Designing a minibinder against a DUF3795 domain-containing protein from Bacillota

Target sequence: MKKNDLLRLIAPCGLLCYTCDAMKDGVINKAAKRLLYVLGSYDSFLESSPEARPISEKYSSFKEVLEYLANVKCNGCREDRCLKTNCFVPECTQNHNILFCYECKDFPCDRTGFSDDLKEKWIRKNKKIEEIGIEKFFEEEKDLPHYSS

Starting binder: GLSRERTRQILDAPLEPIAALAYHRARRNGDPDPPPPDAPARDIDDFEGAPFTPEEMEAFREFYDAIRRLL

Co-folded model of the target and the binder:
């Protein structure tokens, strides 16, 4: 995987955009698109069959979630502003012409407004990126839980 | 994005839609005694060898594995 592809999937804070449920071409978005494609041929048949109506109701709720996940639009926080938070880290790193917070002389700083838990993760992820590089970091982190790792 | 509660709801009843599709496909294929559309299942692999192709099964596995990473 090219360096620019990895930088799209790894935020400047060291969290993975790859595993975010809002990420276009992230792991969830890709899986949702594929499953929606597989299921597409059964939609119209389920809706047209009265004896399948109880089945169709259970499927409809699931499909709404699947369609939402298949149509997410975030391109990662280096490119798009995150609607979930008012995070300044991507703008800060861009203004300092650095790729990750560990490259800043003030790292770790108190200006992020992170909760204690997020600050601990921020420091740990950035130090790991510095130690092992982005390629090995992504390979080790891509299968970990997004919020609880 | 998905909340932790909504993610858990998907995981707690993740297989009902798939059981429904398995029933429907079995009927389309002429199975005279298909499993009921609400048959209990604990794992996506409970549908291995059902009317789904290996490619379809992989799509189901990929989706549930990806969603589980939100927890």
């Amino acid at each position: 995987m090219k360096k620019n592809d990895l930088l799209r999937l790894i935020a400047p804070c060291g969290l993975l955009c790859y595993t975010c449920d809002a990420m276009k071409d992230g792991v969830i978005n890709k899986a949702a698109k594929r499953l929606l494609y597989v299921l597409g041929s059964y939609d119209s048949f389920l809706e047209s069959s009265p004896e399948a109506r109880p089945i169709s109701e259970k499927y409809s709720s699931f499909k709404e979630v699947l369609e939402y996940l298949a149509n997410v639009k975030c391109n990662g926080c280096r490119e798009d502003r995150c609607l979930k938070t008012n995070c300044f880290v991507p703008e800060c790193t861009q203004n300092h012409n650095i790729l990750f917070c560990y490259e800043c002389k003030d790292f770790p700083c108190d200006r992020t407004g992170f909760s204690d838990d997020l600050k601990e993760k921020w420091i740990r992820k950035n130090k790991k990126i510095e130690e092992i590089g982005i390629e090995k970091f992504f390979e080790e982190e891509k299968d970990l839980p997004h919020y609880s790792s | 994005g998905l909340s932790r509660e909504r993610t858990r709801q998907i995981l707690d009843a993740p297989l009902e839609p798939i059981a429904a599709l398995a029933y429907h496909r079995a009927r389309r294929n002429g199975d005279p005694d298909p499993p009921p559309p609400d048959a209990p299942a604990r794992d996506i692999d409970d549908f291995e060898g059902a009317p789904f192709t290996p490619e379809e099964m992989e799509a189901f596995r990929e989706f549930y594995d990806a969603i589980r990473r939100l927890l």

Every structure and outcome here reflects a computer model's reading of the interface, and none is a laboratory measurement.

Problem 1. The binder's Ala66 rests against target Val27 and Ile28, and its Leu70 against Asp21, Ile28 and Tyr147. What happens with serine in place of Ala66 and isoleucine in place of Leu70?

Solution. The pair is predicted to destabilize the complex severely, leaving no reliable binding arrangement. A hydroxyl may sit poorly against greasy side chains, and isoleucine, which branches near the backbone, may not fit as leucine does. The starting design remains the current lead.

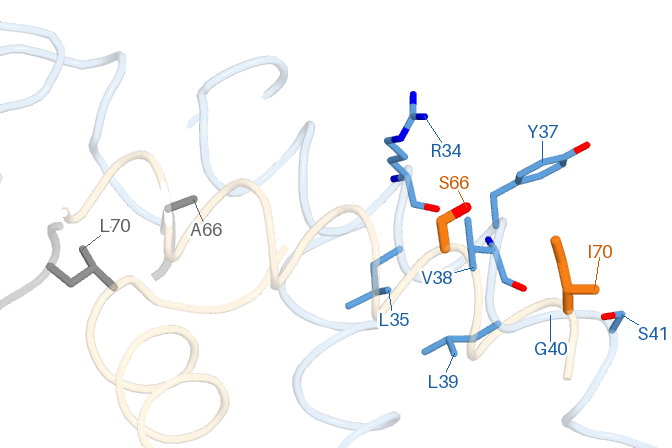
Binder Ser66 and Ile70 overlaid on the earlier pose, with target Arg34, Leu35 and Val38; in close-ups, old side chains are gray, new ones orange and target residues blue. Dashes in these pictures mark polar contacts in a single prediction; the text follows the consensus of the predictions, so the two can differ.

Problem 2. In the binder's first helix, Leu21 contacts target Tyr42 and Leu46; in its second, Glu55 only grazes target Arg34. How does the design fare with aspartate in place of Leu21 and methionine in place of Glu55?

Solution. These mutations are predicted to destabilize the complex. Met55 reaches target Val38, but Asp21 holds no lasting contact, and binder Ala20 leaves target Ile55. Putting a charge on a hydrophobic patch probably costs more than the methionine returns.

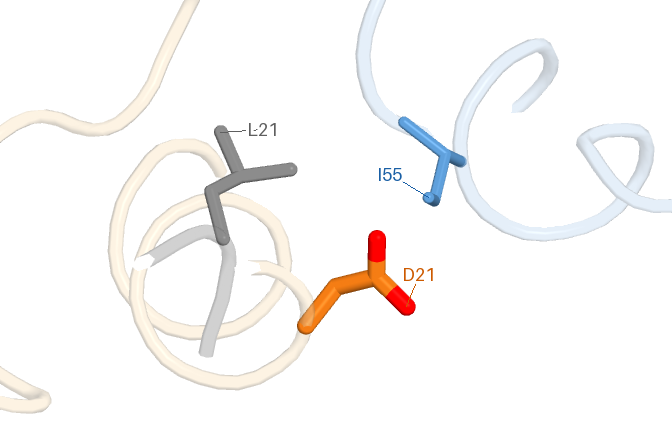
Aspartate in place of binder Leu21, old binder overlaid on the new pose, with target Ile55.

Problem 3. Binder Phe63 nestles among target Ala31, Ala32, Leu35, Phe62, Leu66 and Leu69. What follows from methionine in place of Phe63, along with proline in place of Leu21, the partner of target Tyr42 and Leu46?

Solution. This trial is predicted to destabilize the complex greatly, and the binder cannot be placed with confidence. Either mutation could be responsible: proline disrupts the hydrogen bonds within a helix, and flexible methionine may fill the pocket less well than a flat ring.

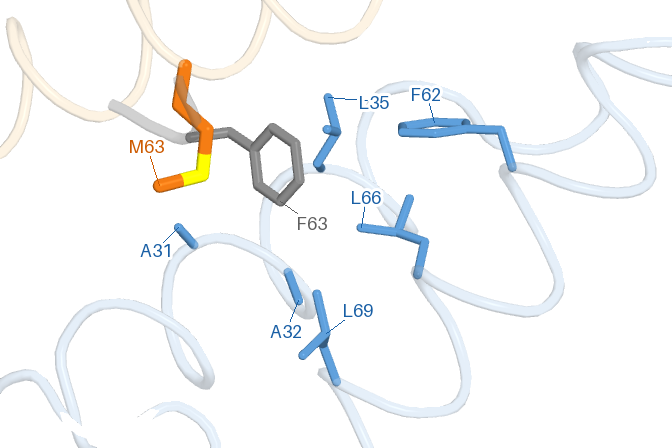
Methionine in place of binder Phe63, with target Leu35, Phe62, Leu66 and Leu69.

Problem 4. Binder Leu2 touches target Leu69 and makes a backbone hydrogen bond to Asp21, while binder Pro17 lies on target Tyr59. What is the effect of arginine in place of Leu2 and valine in place of Pro17?

Solution. The pair is predicted to stabilize the complex, and both mutations enter the current lead. Arg2 has no consistent partner, so the old contacts there seem dispensable. Val17 keeps target Tyr59 and adds Phe62. That extra packing, and a backbone amide restored to the helix, may explain the gain.

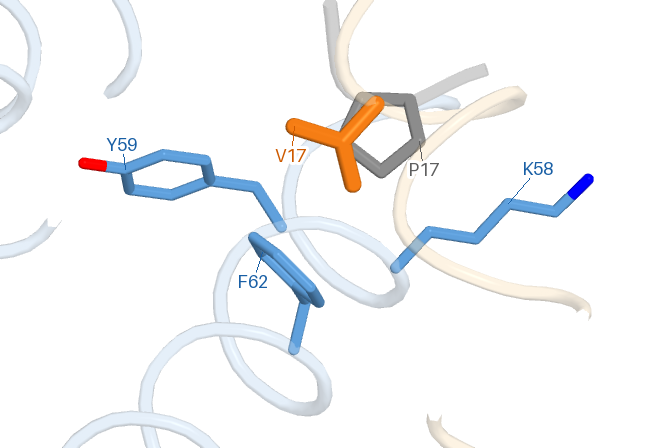
Valine in place of binder Pro17, with target Lys58, Tyr59 and Phe62.

Problem 5. Binder Val17 now meets target Tyr59 and Phe62, and Leu21 still meets target Tyr42 and Leu46. What about tyrosine in place of Val17 and glutamine in place of Leu21?

Solution. Together they are predicted to destabilize the complex. The binder shifts, Tyr17 lands on target Ala52 and Ile55, and Gln21 finds no steady partner. Binder Ile10 and Leu11 gain contacts while Ala20 and Ile67 lose theirs. The ring may be too bulky for valine's site, and even an uncharged polar residue seems a poor substitute for Leu21.

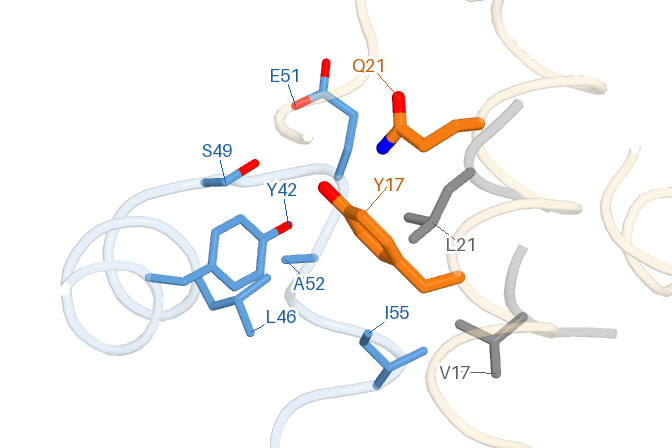
Binder Tyr17 and Gln21, old binder overlaid on the new pose, with target Tyr42, Leu46, Ala52 and Ile55.

Problem 6. Binder Arg6 has no regular contact with the target, whereas Ala66 faces target Val27 and Ile28. What comes of glutamine in place of Arg6 and glutamate in place of Ala66?

Solution. The variant is predicted to destabilize the complex sharply, and no trustworthy pose emerges. Glu66 is the likelier cause, since it brings a larger, charged group to a close hydrophobic contact.

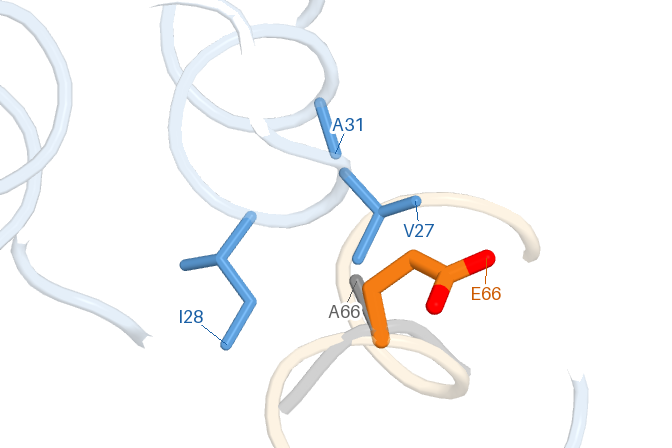
Glutamate in place of binder Ala66, with target Val27, Ile28 and Ala31.

Problem 7. In the current lead, binder Glu56 lies against target Val38 and Tyr42 and hydrogen-bonds to the tyrosine. How does the complex respond to valine in place of Glu56, plus isoleucine in place of the unengaged Arg6?

Solution. The two mutations are predicted to destabilize it. Ile6 stays clear of the target, and Val56 retains only Val38. Nearby, binder Ala59 and Glu62 each lose a contact, though Phe60 and Arg69 each gain one. Valine cannot hydrogen-bond to the tyrosine's hydroxyl, which plausibly accounts for the decline.

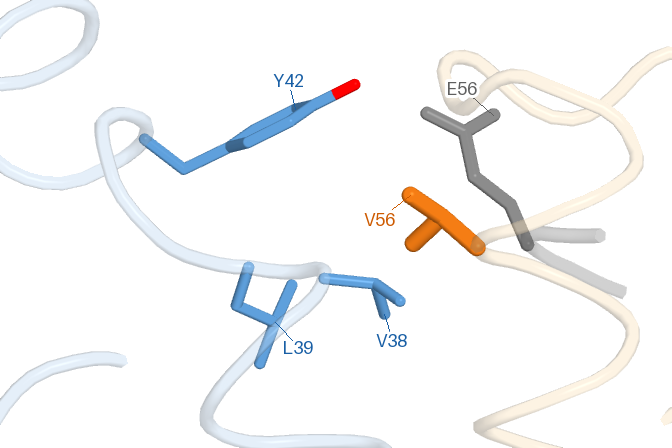
Valine in place of binder Glu56, with target Val38, Leu39 and Tyr42.

Problem 8. Binder Ala59 sits against target Arg34, Leu35 and Val38. Binder Arg69 forms a salt bridge with target Asp143 and a backbone hydrogen bond with His146. What results from phenylalanine in place of Ala59 and tyrosine in place of Arg69?

Solution. A large loss follows: the pair is predicted to destabilize the complex, with no dependable docking. Phenylalanine may crowd the target helix, and tyrosine lacks the positive charge that pairs with Asp143.

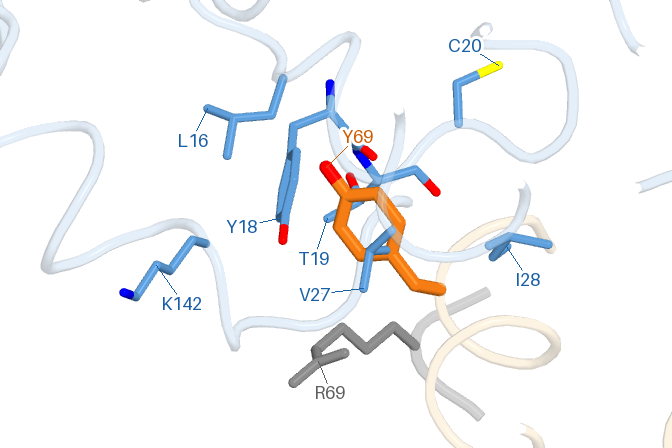
Binder Tyr69 overlaid on the earlier pose, with target Thr19, Val27, Ile28 and Lys142.

Problem 9. Binder Glu16 forms a salt bridge with target Lys58, and binder Phe60 covers target Leu35 and Leu39. What do asparagine in place of Glu16 and histidine in place of Phe60 do?

Solution. They are predicted to destabilize the complex heavily. Asn16 loses touch with the target, His60 keeps only Leu35, and binder Arg69 stops packing against target Asp143. Losing a charge pair while putting a smaller, polar ring on the leucines probably does the damage.

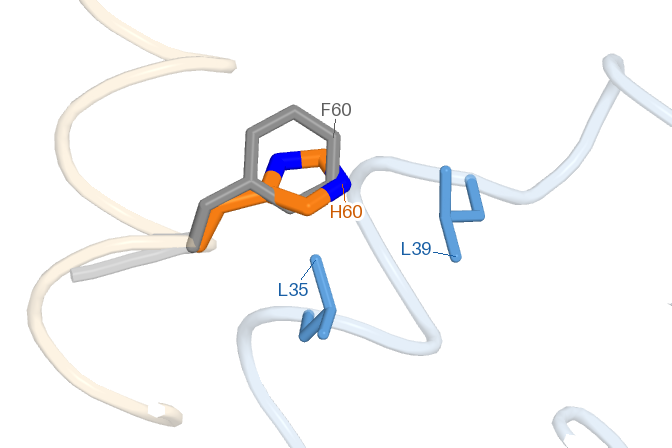
Histidine in place of binder Phe60, with target Leu35 and Leu39.

Problem 10. Binder Pro14 touches target Phe62, and binder Ala20 touches target Ile55. How does the design fare with leucine in place of Pro14 and leucine in place of Ala20?

Solution. The pair is predicted to stabilize the complex greatly, and both leucines join the current lead. Each keeps its predecessor's partner. In the other helix, binder Glu62 moves from target Ala31 to Arg34, and Arg69 trades packing on Asp143 for contacts with Val27 and the Lys142 backbone. The leucines may bury more hydrophobic surface, and removing proline may steady the helix, but their shares cannot be separated.

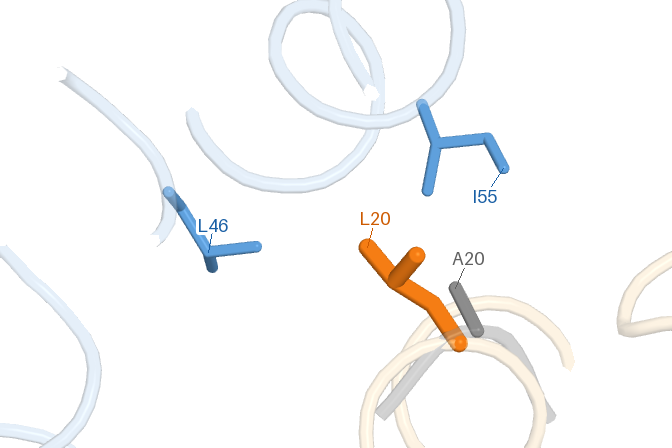
Leucine in place of binder Ala20, with target Leu46 and Ile55.

Problem 11. Binder Tyr23 makes no lasting contact, while Ala59 faces target Arg34, Leu35 and Val38. What happens with phenylalanine in place of Tyr23 and isoleucine in place of Ala59?

Solution. This combination is predicted to stabilize the complex and becomes the current lead. Phe23 reaches target Glu51, and Ile59 keeps all three neighbors. Binder Ala13 gains target Lys58 and Phe62, and Leu20 gains Phe45, although binder Val17, Glu56 and Glu58 each give up a contact. Closer packing along the first helix, a fuller fit at position 59, or both may be responsible.

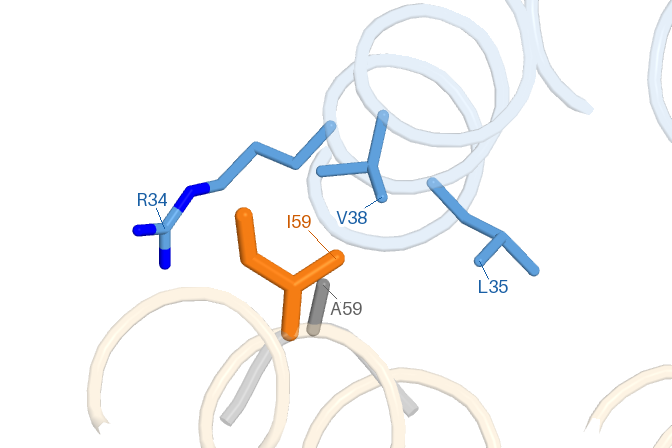
Isoleucine in place of binder Ala59, with target Arg34, Leu35 and Val38.

Problem 12. Binder Phe52, in a loop, just brushes target Tyr42. Binder Arg69 engages target Val27, Lys142, Asp143 and His146. What is the effect of tyrosine in place of Phe52 and asparagine in place of Arg69?

Solution. The mutations are predicted to destabilize the complex. Tyr52 remains marginal, and Asn69 keeps only the backbone bond to His146. The first helix gains some packing but loses hold of target Lys58. Arginine's reach and charge probably matter, since asparagine cannot form the salt bridge with Asp143.

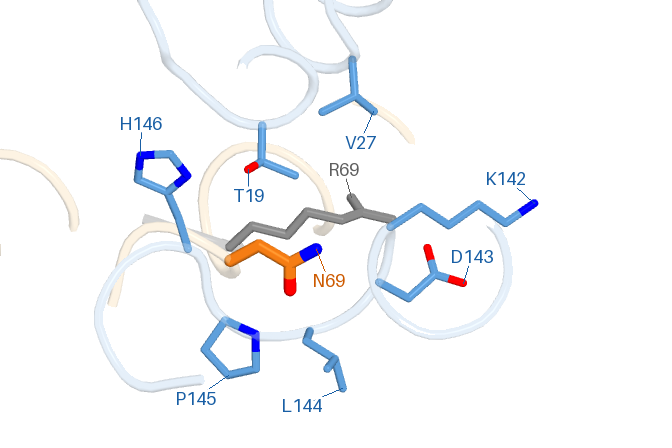
Asparagine in place of binder Arg69, with target Val27, Lys142, Asp143 and His146.

Problem 13. Binder Pro37, in a loop, leans on target Glu51, and binder Glu56 hydrogen-bonds to target Tyr42. What follows from valine in place of Pro37 and lysine in place of Glu56?

Solution. This trial is predicted to destabilize the complex severely. The binder repositions, with Val37 off the target and Lys56 against target Val65. Binder Ala13 and Leu20 lose their recently gained contacts. Reversing the charge at position 56 may unseat the helix, though a looser loop could contribute.

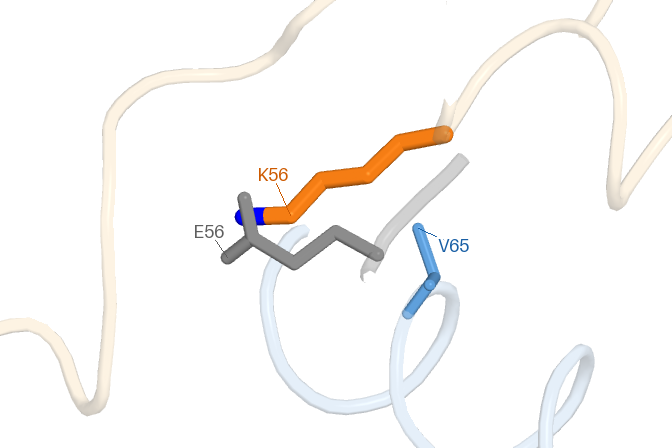
Lysine in place of binder Glu56, old binder overlaid on the new pose, with target Val65.

Problem 14. Binder Ile59 lies on target Arg34, Leu35 and Val38, one turn from the bond between Glu56 and target Tyr42. What about phenylalanine in place of Glu56 and phenylalanine in place of Ile59?

Solution. The two rings are predicted to destabilize the complex greatly, and the model settles on no convincing pose. The hydrogen bond is no longer possible, and, as in trial 8, a ring at position 59 may be too large.

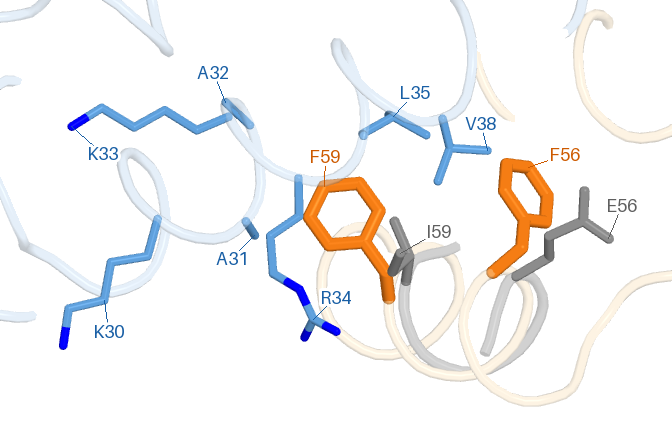
Binder Phe56 and Phe59 overlaid on the earlier pose, with target Arg34, Leu35 and Val38.

Problem 15. Binder Leu20 now contacts target Phe45, Glu51, Ala52 and Ile55, and Ala66 still faces target Val27 and Ile28. What comes of isoleucine in place of Leu20 and arginine in place of Ala66?

Solution. The variant is predicted to destabilize the complex sharply, leaving the binder's placement uncertain. Isoleucine's shape may matter, but Arg66 is the stronger suspect: serine, glutamate and now arginine at this position all accompany large losses.

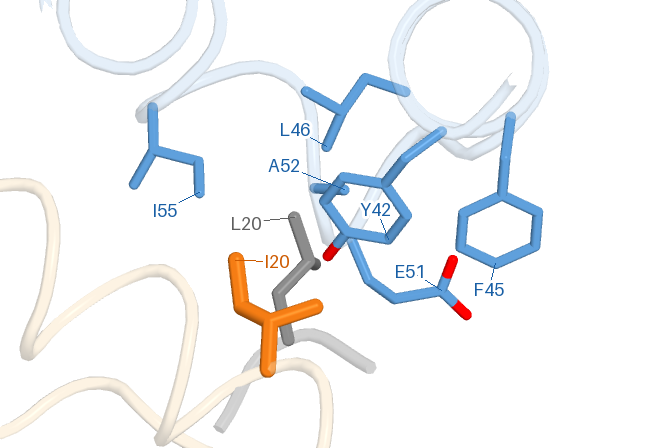
Isoleucine in place of binder Leu20, with target Phe45, Glu51, Ala52 and Ile55.

Problem 16. Binder Ile59 touches target Arg34, Leu35 and Val38, and binder Glu62 forms a salt bridge with that arginine. How does the complex respond to threonine in place of Ile59 and aspartate in place of Glu62?

Solution. The pair is predicted to leave its stability about the same, so the current lead stands. Thr59 keeps the same neighbors, and Asp62 keeps the salt bridge. Preserving a compact, branched shape and a negative charge appears to be enough.

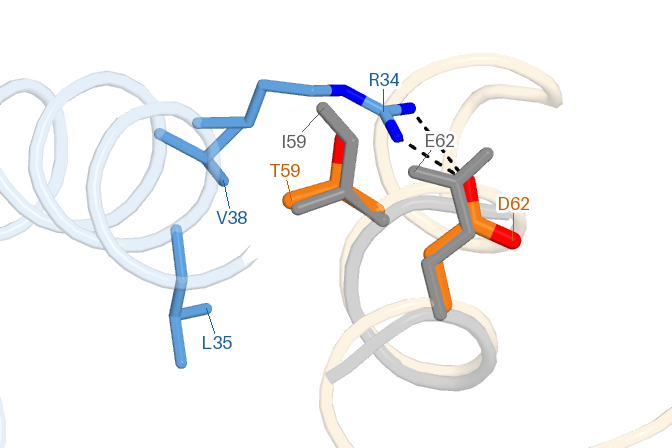
Binder Thr59 and Asp62, with target Arg34, Leu35 and Val38.

Problem 17. Binder Phe60 rests on target Leu35 and Val38, and Phe63 occupies the pocket lined by target Ala31, Ala32, Leu35, Phe62, Leu66 and Leu69. What results from lysine in place of Phe60 and tryptophan in place of Phe63?

Solution. These mutations are predicted to destabilize the complex heavily, with no credible bound arrangement. Lysine brings charge to a greasy surface, and tryptophan may overfill the pocket; either could suffice.

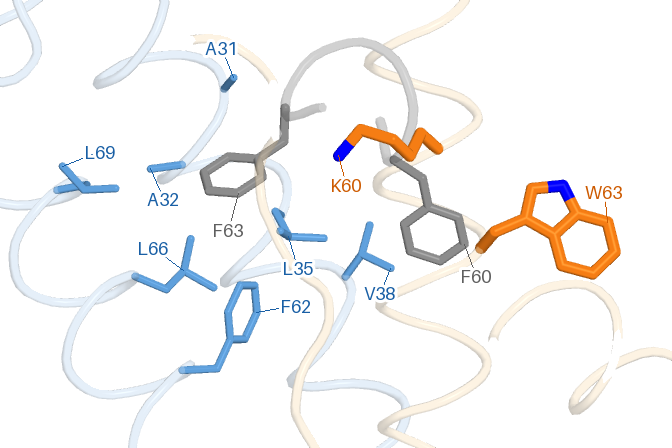
Binder Lys60 and Trp63 overlaid on the earlier pose, with target Leu35, Val38, Phe62 and Leu66.

The best design overall comes from trial 11 and carries Arg2, Leu14, Val17, Leu20, Phe23 and Ile59. Its interface is modelled with confidence, and it is predicted to form a much more stable complex than the starting binder.

Final binder: GRSRERTRQILDALLEVIALLAFHRARRNGDPDPPPPDAPARDIDDFEGAPFTPEEMEIFREFYDAIRRLL

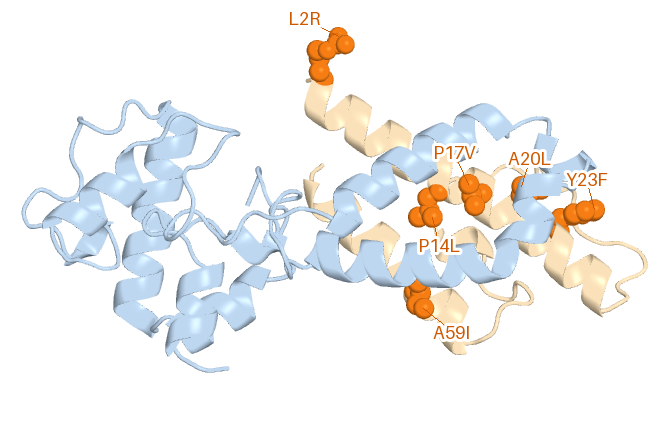
The final complex, with the target pale blue, the binder pale orange and side chains that differ from the start as orange spheres.

The predictions favor two helices presenting well-fitted hydrophobic side chains, although every trial pairs two mutations, so preferences at single positions are inferred. On the binder's first helix, they favor aliphatic residues: Leu14 against target Phe62, Val17 against Tyr59, Leu20 beside Phe45 and Ile55, and Leu21 on Tyr42 and Leu46. On the second, they favor Phe60 over target Leu35, Phe63 in the neighboring pocket, small Ala66 against Val27 and Ile28, and Leu70 beside Ile28. Binder position 59 accepts alanine, isoleucine or threonine.

Around this core, the favored polar pairings are binder Glu16 with target Lys58, Glu56 with Tyr42, an acid at position 62 with Arg34, and Arg69 with Asp143. The predictions argue against polar or charged residues at binder positions 21, 60 and 66, rings at 17 and 59, replacing Phe63, Glu56 or Arg69, and prolines within the first helix.